Biochemist: The target is a DUF2383 domain-containing protein.

Target sequence: MLNELLIMNHEIEIIYLEAHDIVNDEDLKTFFRERNFERNEFGRALKKEVVKLGDSPKGLNELSDRYYKGWMKFKKLLDTNNEFELLNEISKIKRLNIAAYNKLLQERNLSLSLCKLLVKQRDNVQMSLNELRTKNAIVV

Starting minibinder sequence: DDDLDELFASFKIEAIALLNEFDDDSDLDDDDDDELYSEATAEVYPFLRSVAAALDNGDTEAVRAIMRDRFDVVRDSFRELRRRR

Computed backbone of the complex, before any changes:
Amino acid sequence: MLNELLIMNHEIEIIYLEAHDIVNDEDLKTFFRERNFERNEFGRALKKEVVKLGDSPKGLNELSDRYYKGWMKFKKLLDTNNEFELLNEISKIKRLNIAAYNKLLQERNLSLSLCKLLVKQRDNVQMSLNELRTKNAIVV
Amino acid sequence: DDDLDELFASFKIEAIALLNEFDDDSDLDDDDDDELYSEATAEVYPFLRSVAAALDNGDTEAVRAIMRDRFDVVRDSFRELRRRR
């Protein structure tokens, strides 16, 4: 369902915002700020599609147990300053996010405009995931 | 059938990604390029509906044949547009 993807993207947006506020390394701060802004833009575009379908955007004020459990783990990784494990957790979040896009794209009756938006956002996340794998392969 | 649904999603992603490349491209103001783009976009939606119909019938071979045959045509049209740049 499109609202479930909207909620997931909102949860990821908040995780990146809170991580930005915690970390002291300037490269990480920039990374999280950019990812937060990217997810905010994803959310605004998806929200417009929910309204076009005659539905109400949901979940922006209610966060799931997935968020609280995921944030607790993410925050612990930030505190330990373990860059390898942090990048692995970010990669896992991106893979789950891509899987949610792929699941929605299995639906046979999506409008062309919605398909184009979903593929654009999914491919953006995939490109970001590919870049992390490259960084992780050369990080000491 | 979950395998066919995943195949359909994968193909949809590839076909739509090609459309998105040209939607973001500012070089589509040549009349010949506009015509080629219009033909390619007009093919994508009926093509996706043909695949969906084959999936509803459970016809795995039709799904694979439609995707391979029509995707190549759409892909080649967009590659030609990209090459002219």

Structural biologist: All structures here are models, and every binding outcome is predicted from the modeled interface rather than measured.

Biochemist: What do the binder edits A9L, A17R and S26Y do together?

Structural biologist: They give a predicted gain and enter the parent sequence. On the binder's first helix, L9 keeps alanine's contacts with target L105 and Q106 and also reaches N102. A17 only grazes the target, whereas R17 forms a salt bridge with target D123, despite the like charge of target R122 nearby. Binder L19 also settles against target L112, while loop position 26 has no lasting contact before or after. Added packing and charge pairing are both plausible causes, but this candidate cannot separate them.

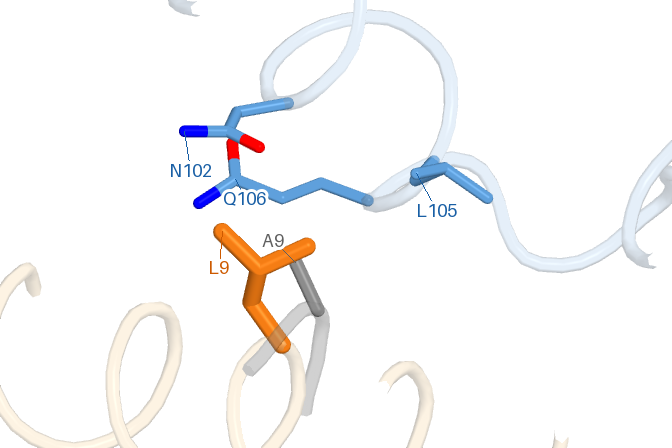
A9L beside target N102, L105 and Q106, with the old side chain in gray, the new one in orange and target residues in blue. In every panel, a dashed line is a polar contact in that particular model; the discussion ignores those that don't recur across predictions.

Biochemist: What about I13L, one turn along that helix?

Structural biologist: Predicted binding is essentially unchanged, so I13 stays. Leucine keeps the contacts with target V119 and R122 but loses L105, while binder F8 picks up target Q106. The site seems to accept either hydrophobic shape.

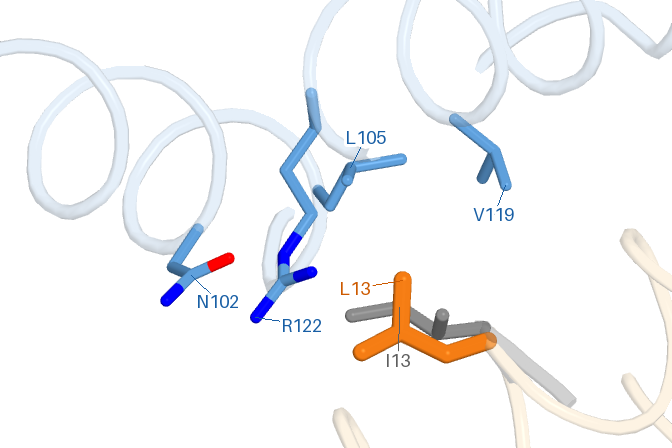
I13L with target N102, L105, V119 and R122.

Biochemist: The next candidate combines I16W, N20Q and D23Y.

Structural biologist: That is computed to be strongly unfavorable. In the parent sequence, I16 rests against target C115, K116 and V119, N20 hydrogen-bonds to the backbone of K116, and D23 pairs with its charge. The candidate has no reliable placement, so its contacts are unknown. Crowding by tryptophan, glutamine's longer reach or the missing charge could each contribute.

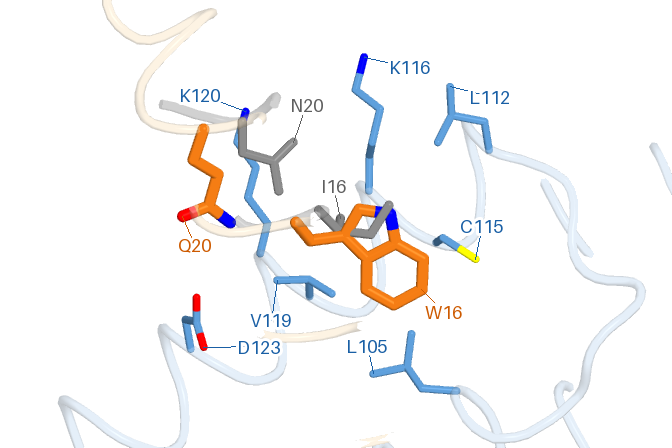
I16W and N20Q, laid onto the earlier design's pose, with target L105, L112, C115, K116, V119, K120 and D123.

Biochemist: How does L9E fare?

Structural biologist: Predicted binding is much weaker, and the model finds no convincing way to dock the binder. Glutamate replaces the leucine lying against target N102, L105 and Q106. I infer that a charge is costly there, since it would give up water to sit beside L105 without a positive partner.

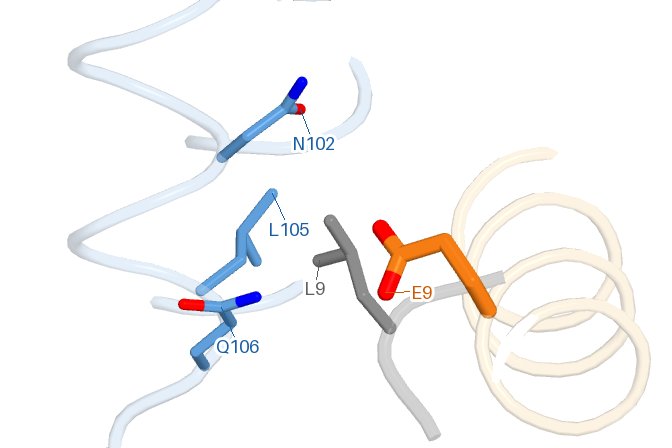
L9E, laid onto the earlier design's pose, with target N102, L105 and Q106.

Biochemist: And N20E by itself?

Structural biologist: It brings a large predicted loss, leaving the binding geometry uncertain. Glutamate might look suited to the target's nearby lysines, but asparagine's amide can donate a hydrogen bond to the backbone of target K116. A carboxylate cannot, and its longer side chain may also fit poorly.

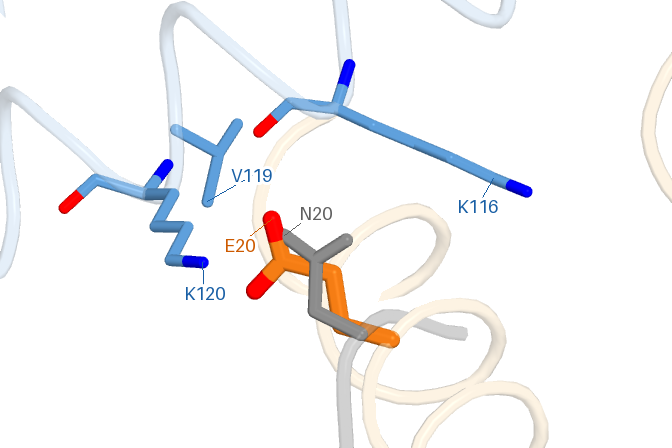
N20E with target K116, V119 and K120.

Biochemist: What happens with R17I?

Structural biologist: The edit is computed to be very unfavorable. Isoleucine cannot keep the salt bridge to target D123, and no trustworthy complex emerges. The starting design docks with alanine here, so the lost bridge may be only part of the reason; a branched hydrophobe may also suit these charged surroundings badly.

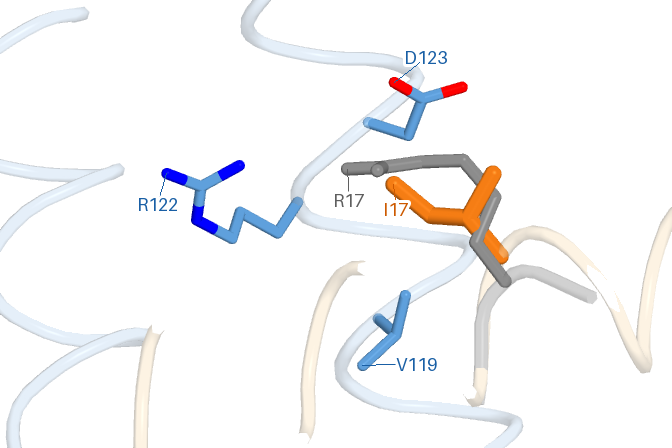
R17I with target V119, R122 and D123.

Biochemist: Now take D5T, K12W and D24Q together.

Structural biologist: Predicted binding is far weaker. In the parent sequence, D5 just brushes target Q106, K12 hydrogen-bonds to the backbone of target L105 and E107, and D24 pairs with target K120. The candidate cannot be placed reliably. Removing the charged groups at 12 and 24 is a likely cause, though neither edit is isolated.

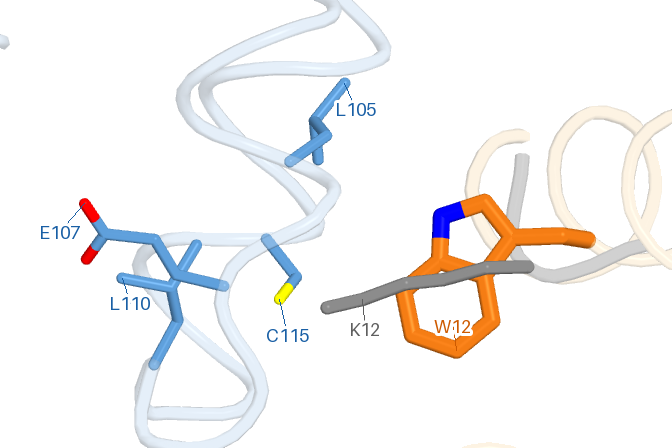
K12W, laid onto the earlier design's pose, with target L105, E107, L110 and C115.

Biochemist: What about E6D, K12V and D24N?

Structural biologist: These also produce a large predicted loss, with no dependable docking. E6 has no lasting target contact to give up. Valine's side chain cannot make lysine's hydrogen bonds, and asparagine lacks the charge to pair with target K120. Positions 12 and 24 again change together, so their shares remain unknown.

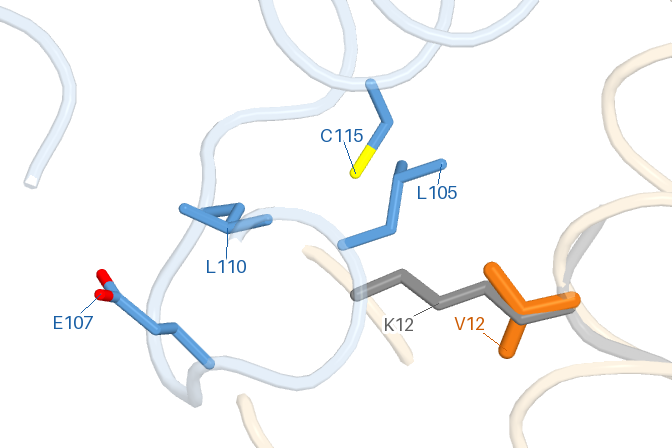
K12V with target L105, E107, L110 and C115.

Biochemist: Does D5N alone matter?

Structural biologist: It is computed to be neutral, and D5 stays. Both side chains only skim target Q106, suggesting that the charge at this edge of the interface contributes little.

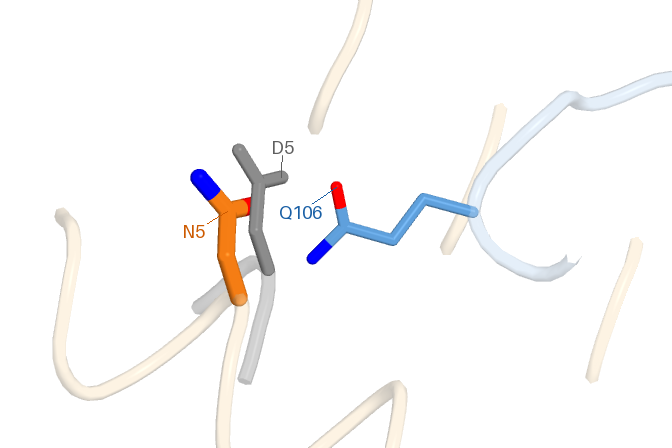
D5N with target Q106.

Biochemist: On the binder's second helix, what does Y45E do?

Structural biologist: Predicted binding is stronger, and E45 joins the parent sequence. Tyrosine has no persistent target contact in the current parent sequence, whereas glutamate lies against target L112. Its methylene groups may supply that packing, and its charge may suit this lysine- and arginine-rich face, although no salt bridge appears.

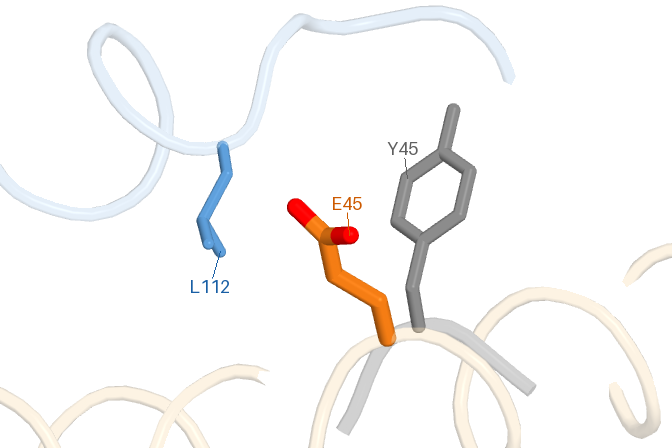
Y45E with target L112.

Biochemist: Next come D32R, A52D and L55Q.

Structural biologist: The combination is computed to be favorable and is carried forward. All are on the second helix. D52 retains alanine's contact with target R108 and adds a hydrogen bond to the backbone of target N109. Q55 lies against R108 as leucine does, and position 32 makes no lasting contact either way. Meanwhile, binder D5 loses a salt bridge with R108, and binder K12 loses packing against target L105. The new bond to the target's loop is an attractive explanation, but the edits share the credit.

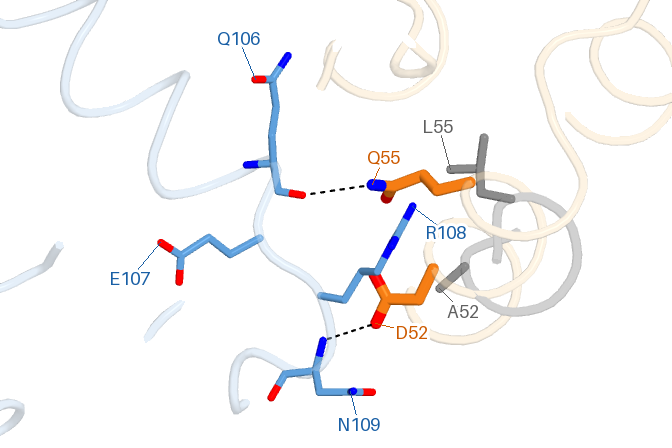
A52D and L55Q with target Q106, E107, R108 and N109.

Biochemist: What if that position then takes D52T?

Structural biologist: There is a large predicted loss. Threonine makes only glancing contact with target R108 and drops the bond to N109. Even alanine packs against R108 in earlier designs, so threonine's branched shape may be a problem alongside the missing carboxylate.

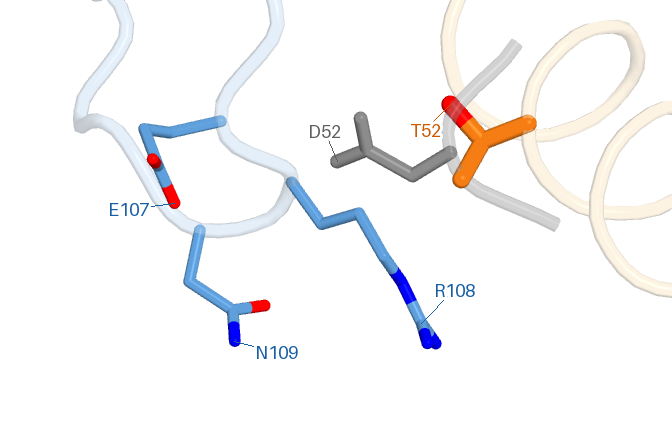
D52T with target E107, R108 and N109.

Biochemist: Back on the first helix, how about L9Y?

Structural biologist: Predicted binding is much weaker. Tyrosine still meets target L105 and Q106 and hydrogen-bonds to N102, including its backbone, while binder D56 gains a bond to target N109. However, binder I13 loses contact with target R122, and binder L19 with target K116. The larger ring may shift the helix, costing more in packing than the hydrogen bonds return.

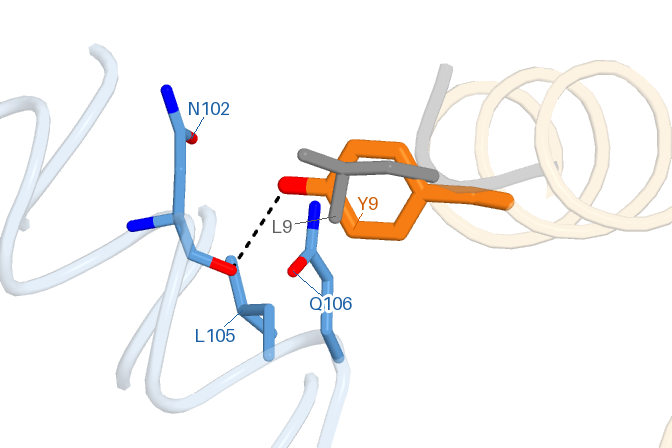
L9Y with target N102, L105 and Q106.

Biochemist: And I16E?

Structural biologist: That is computed to be strongly unfavorable, and the binder finds no well-defined position. Isoleucine covers target C115, K116 and V119. Burying a carboxylate on this largely nonpolar patch is probably costly, even with a lysine nearby.

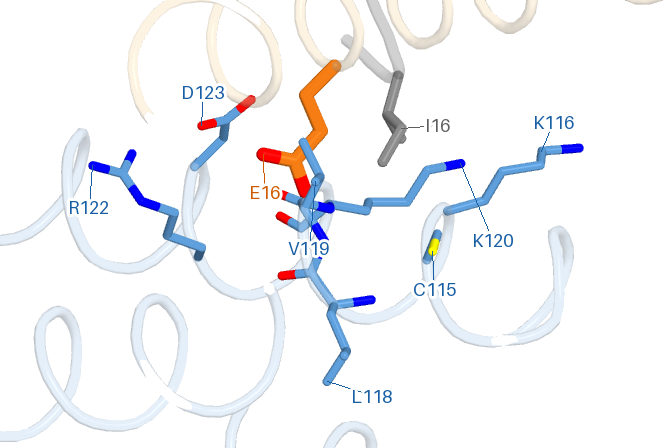
I16E, laid onto the earlier design's pose, with target C115, K116, L118, V119, K120, R122 and D123.

Biochemist: What does D23E do?

Structural biologist: It yields a predicted gain, so the parent sequence takes E23. Both acids form a salt bridge with target K116. The extra methylene may allow better geometry, but the contacts alone do not explain the difference.

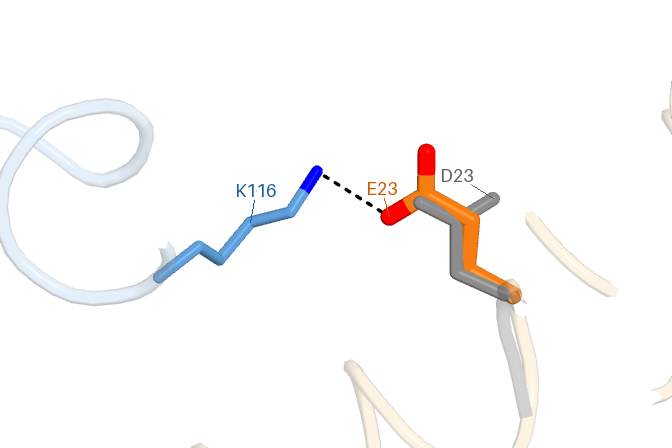
D23E with target K116.

Biochemist: How do E14R, I16M and E21D fare together?

Structural biologist: Predicted binding is far weaker. Methionine keeps isoleucine's contacts with target C115, K116 and V119 and adds L112, while positions 14 and 21 have no stable target contact before or after. The contacts leave this unexplained. Methionine's flexibility, the charge reversal or aspartate's lower helix propensity could be responsible.

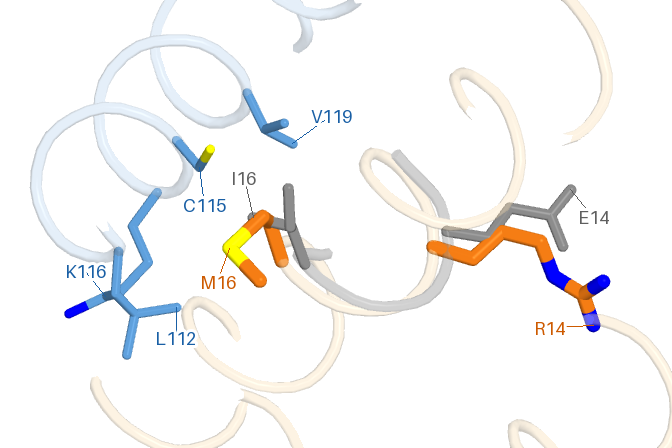
I16M and E14R with target L112, C115, K116 and V119.

Biochemist: What about D56S on the second helix?

Structural biologist: Predicted binding is about the same, and D56 is retained. Serine gives up the salt bridge with target R108 and makes no replacement contact. That bridge seems dispensable, perhaps because water competes for both charges.

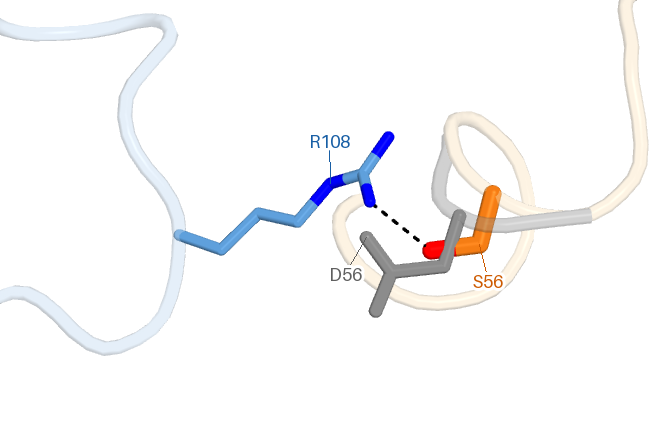
D56S with target R108.

Biochemist: And R49H?

Structural biologist: It is computed to make little difference, so R49 stays. Arginine's faint contact with target L110 disappears, while binder K12 regains packing against target L105 and binder Q55 hydrogen-bonds to target R108. Position 49 appears peripheral.

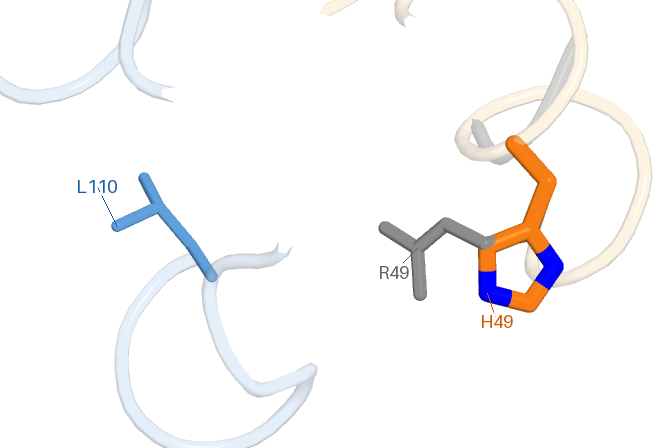
R49H with target L110.

Biochemist: Which design comes out best overall?

Structural biologist: The one carrying A9L, A17R, D23E, S26Y, D32R, Y45E, A52D and L55Q. Its predicted binding is much stronger than the starting design's, and its interface is modeled with confidence.

Final sequence: DDDLDELFLSFKIEAIRLLNEFEDDYDLDDDRDDELYSEATAEVEPFLRSVDAAQDNGDTEAVRAIMRDRFDVVRDSFRELRRRR

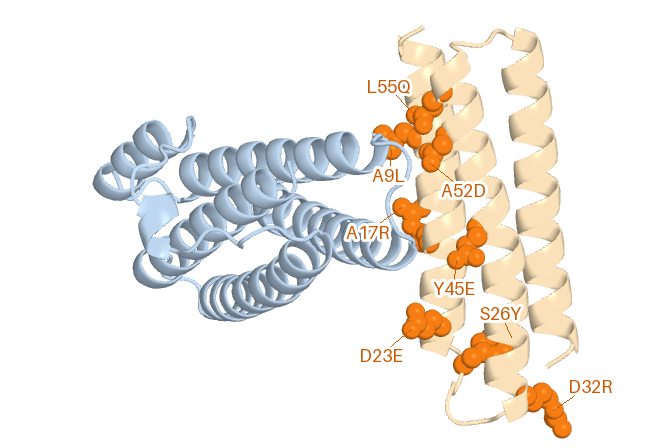
The whole final complex, with the target in pale blue, the binder in pale orange and side chains that differ from the start as orange spheres.

Biochemist: So what does this target want from a binder?

Structural biologist: The predictions favor a helix presenting medium-sized aliphatic side chains: L9 against target L105, isoleucine or leucine at 13 against target V119, and I16 over target C115 and V119. Around these, they favor N20 bonding to the backbone of target K116, R17 pairing with target D123, and glutamate at 23 pairing with K116. Binder K12, which bonds to the target backbone, and D24, which pairs with target K120, look worth keeping, though neither is changed alone. On the second helix, the preference is for E45 beside target L112 and D52 at the target's R108 and N109 loop, while binder positions 5, 49 and 56 tolerate the edits tried.

The predictions argue against glutamate at binder positions 9, 16 or 20, tyrosine at 9, isoleucine at 17 and threonine at 52. They also caution against chasing extra hydrogen bonds at the expense of existing packing.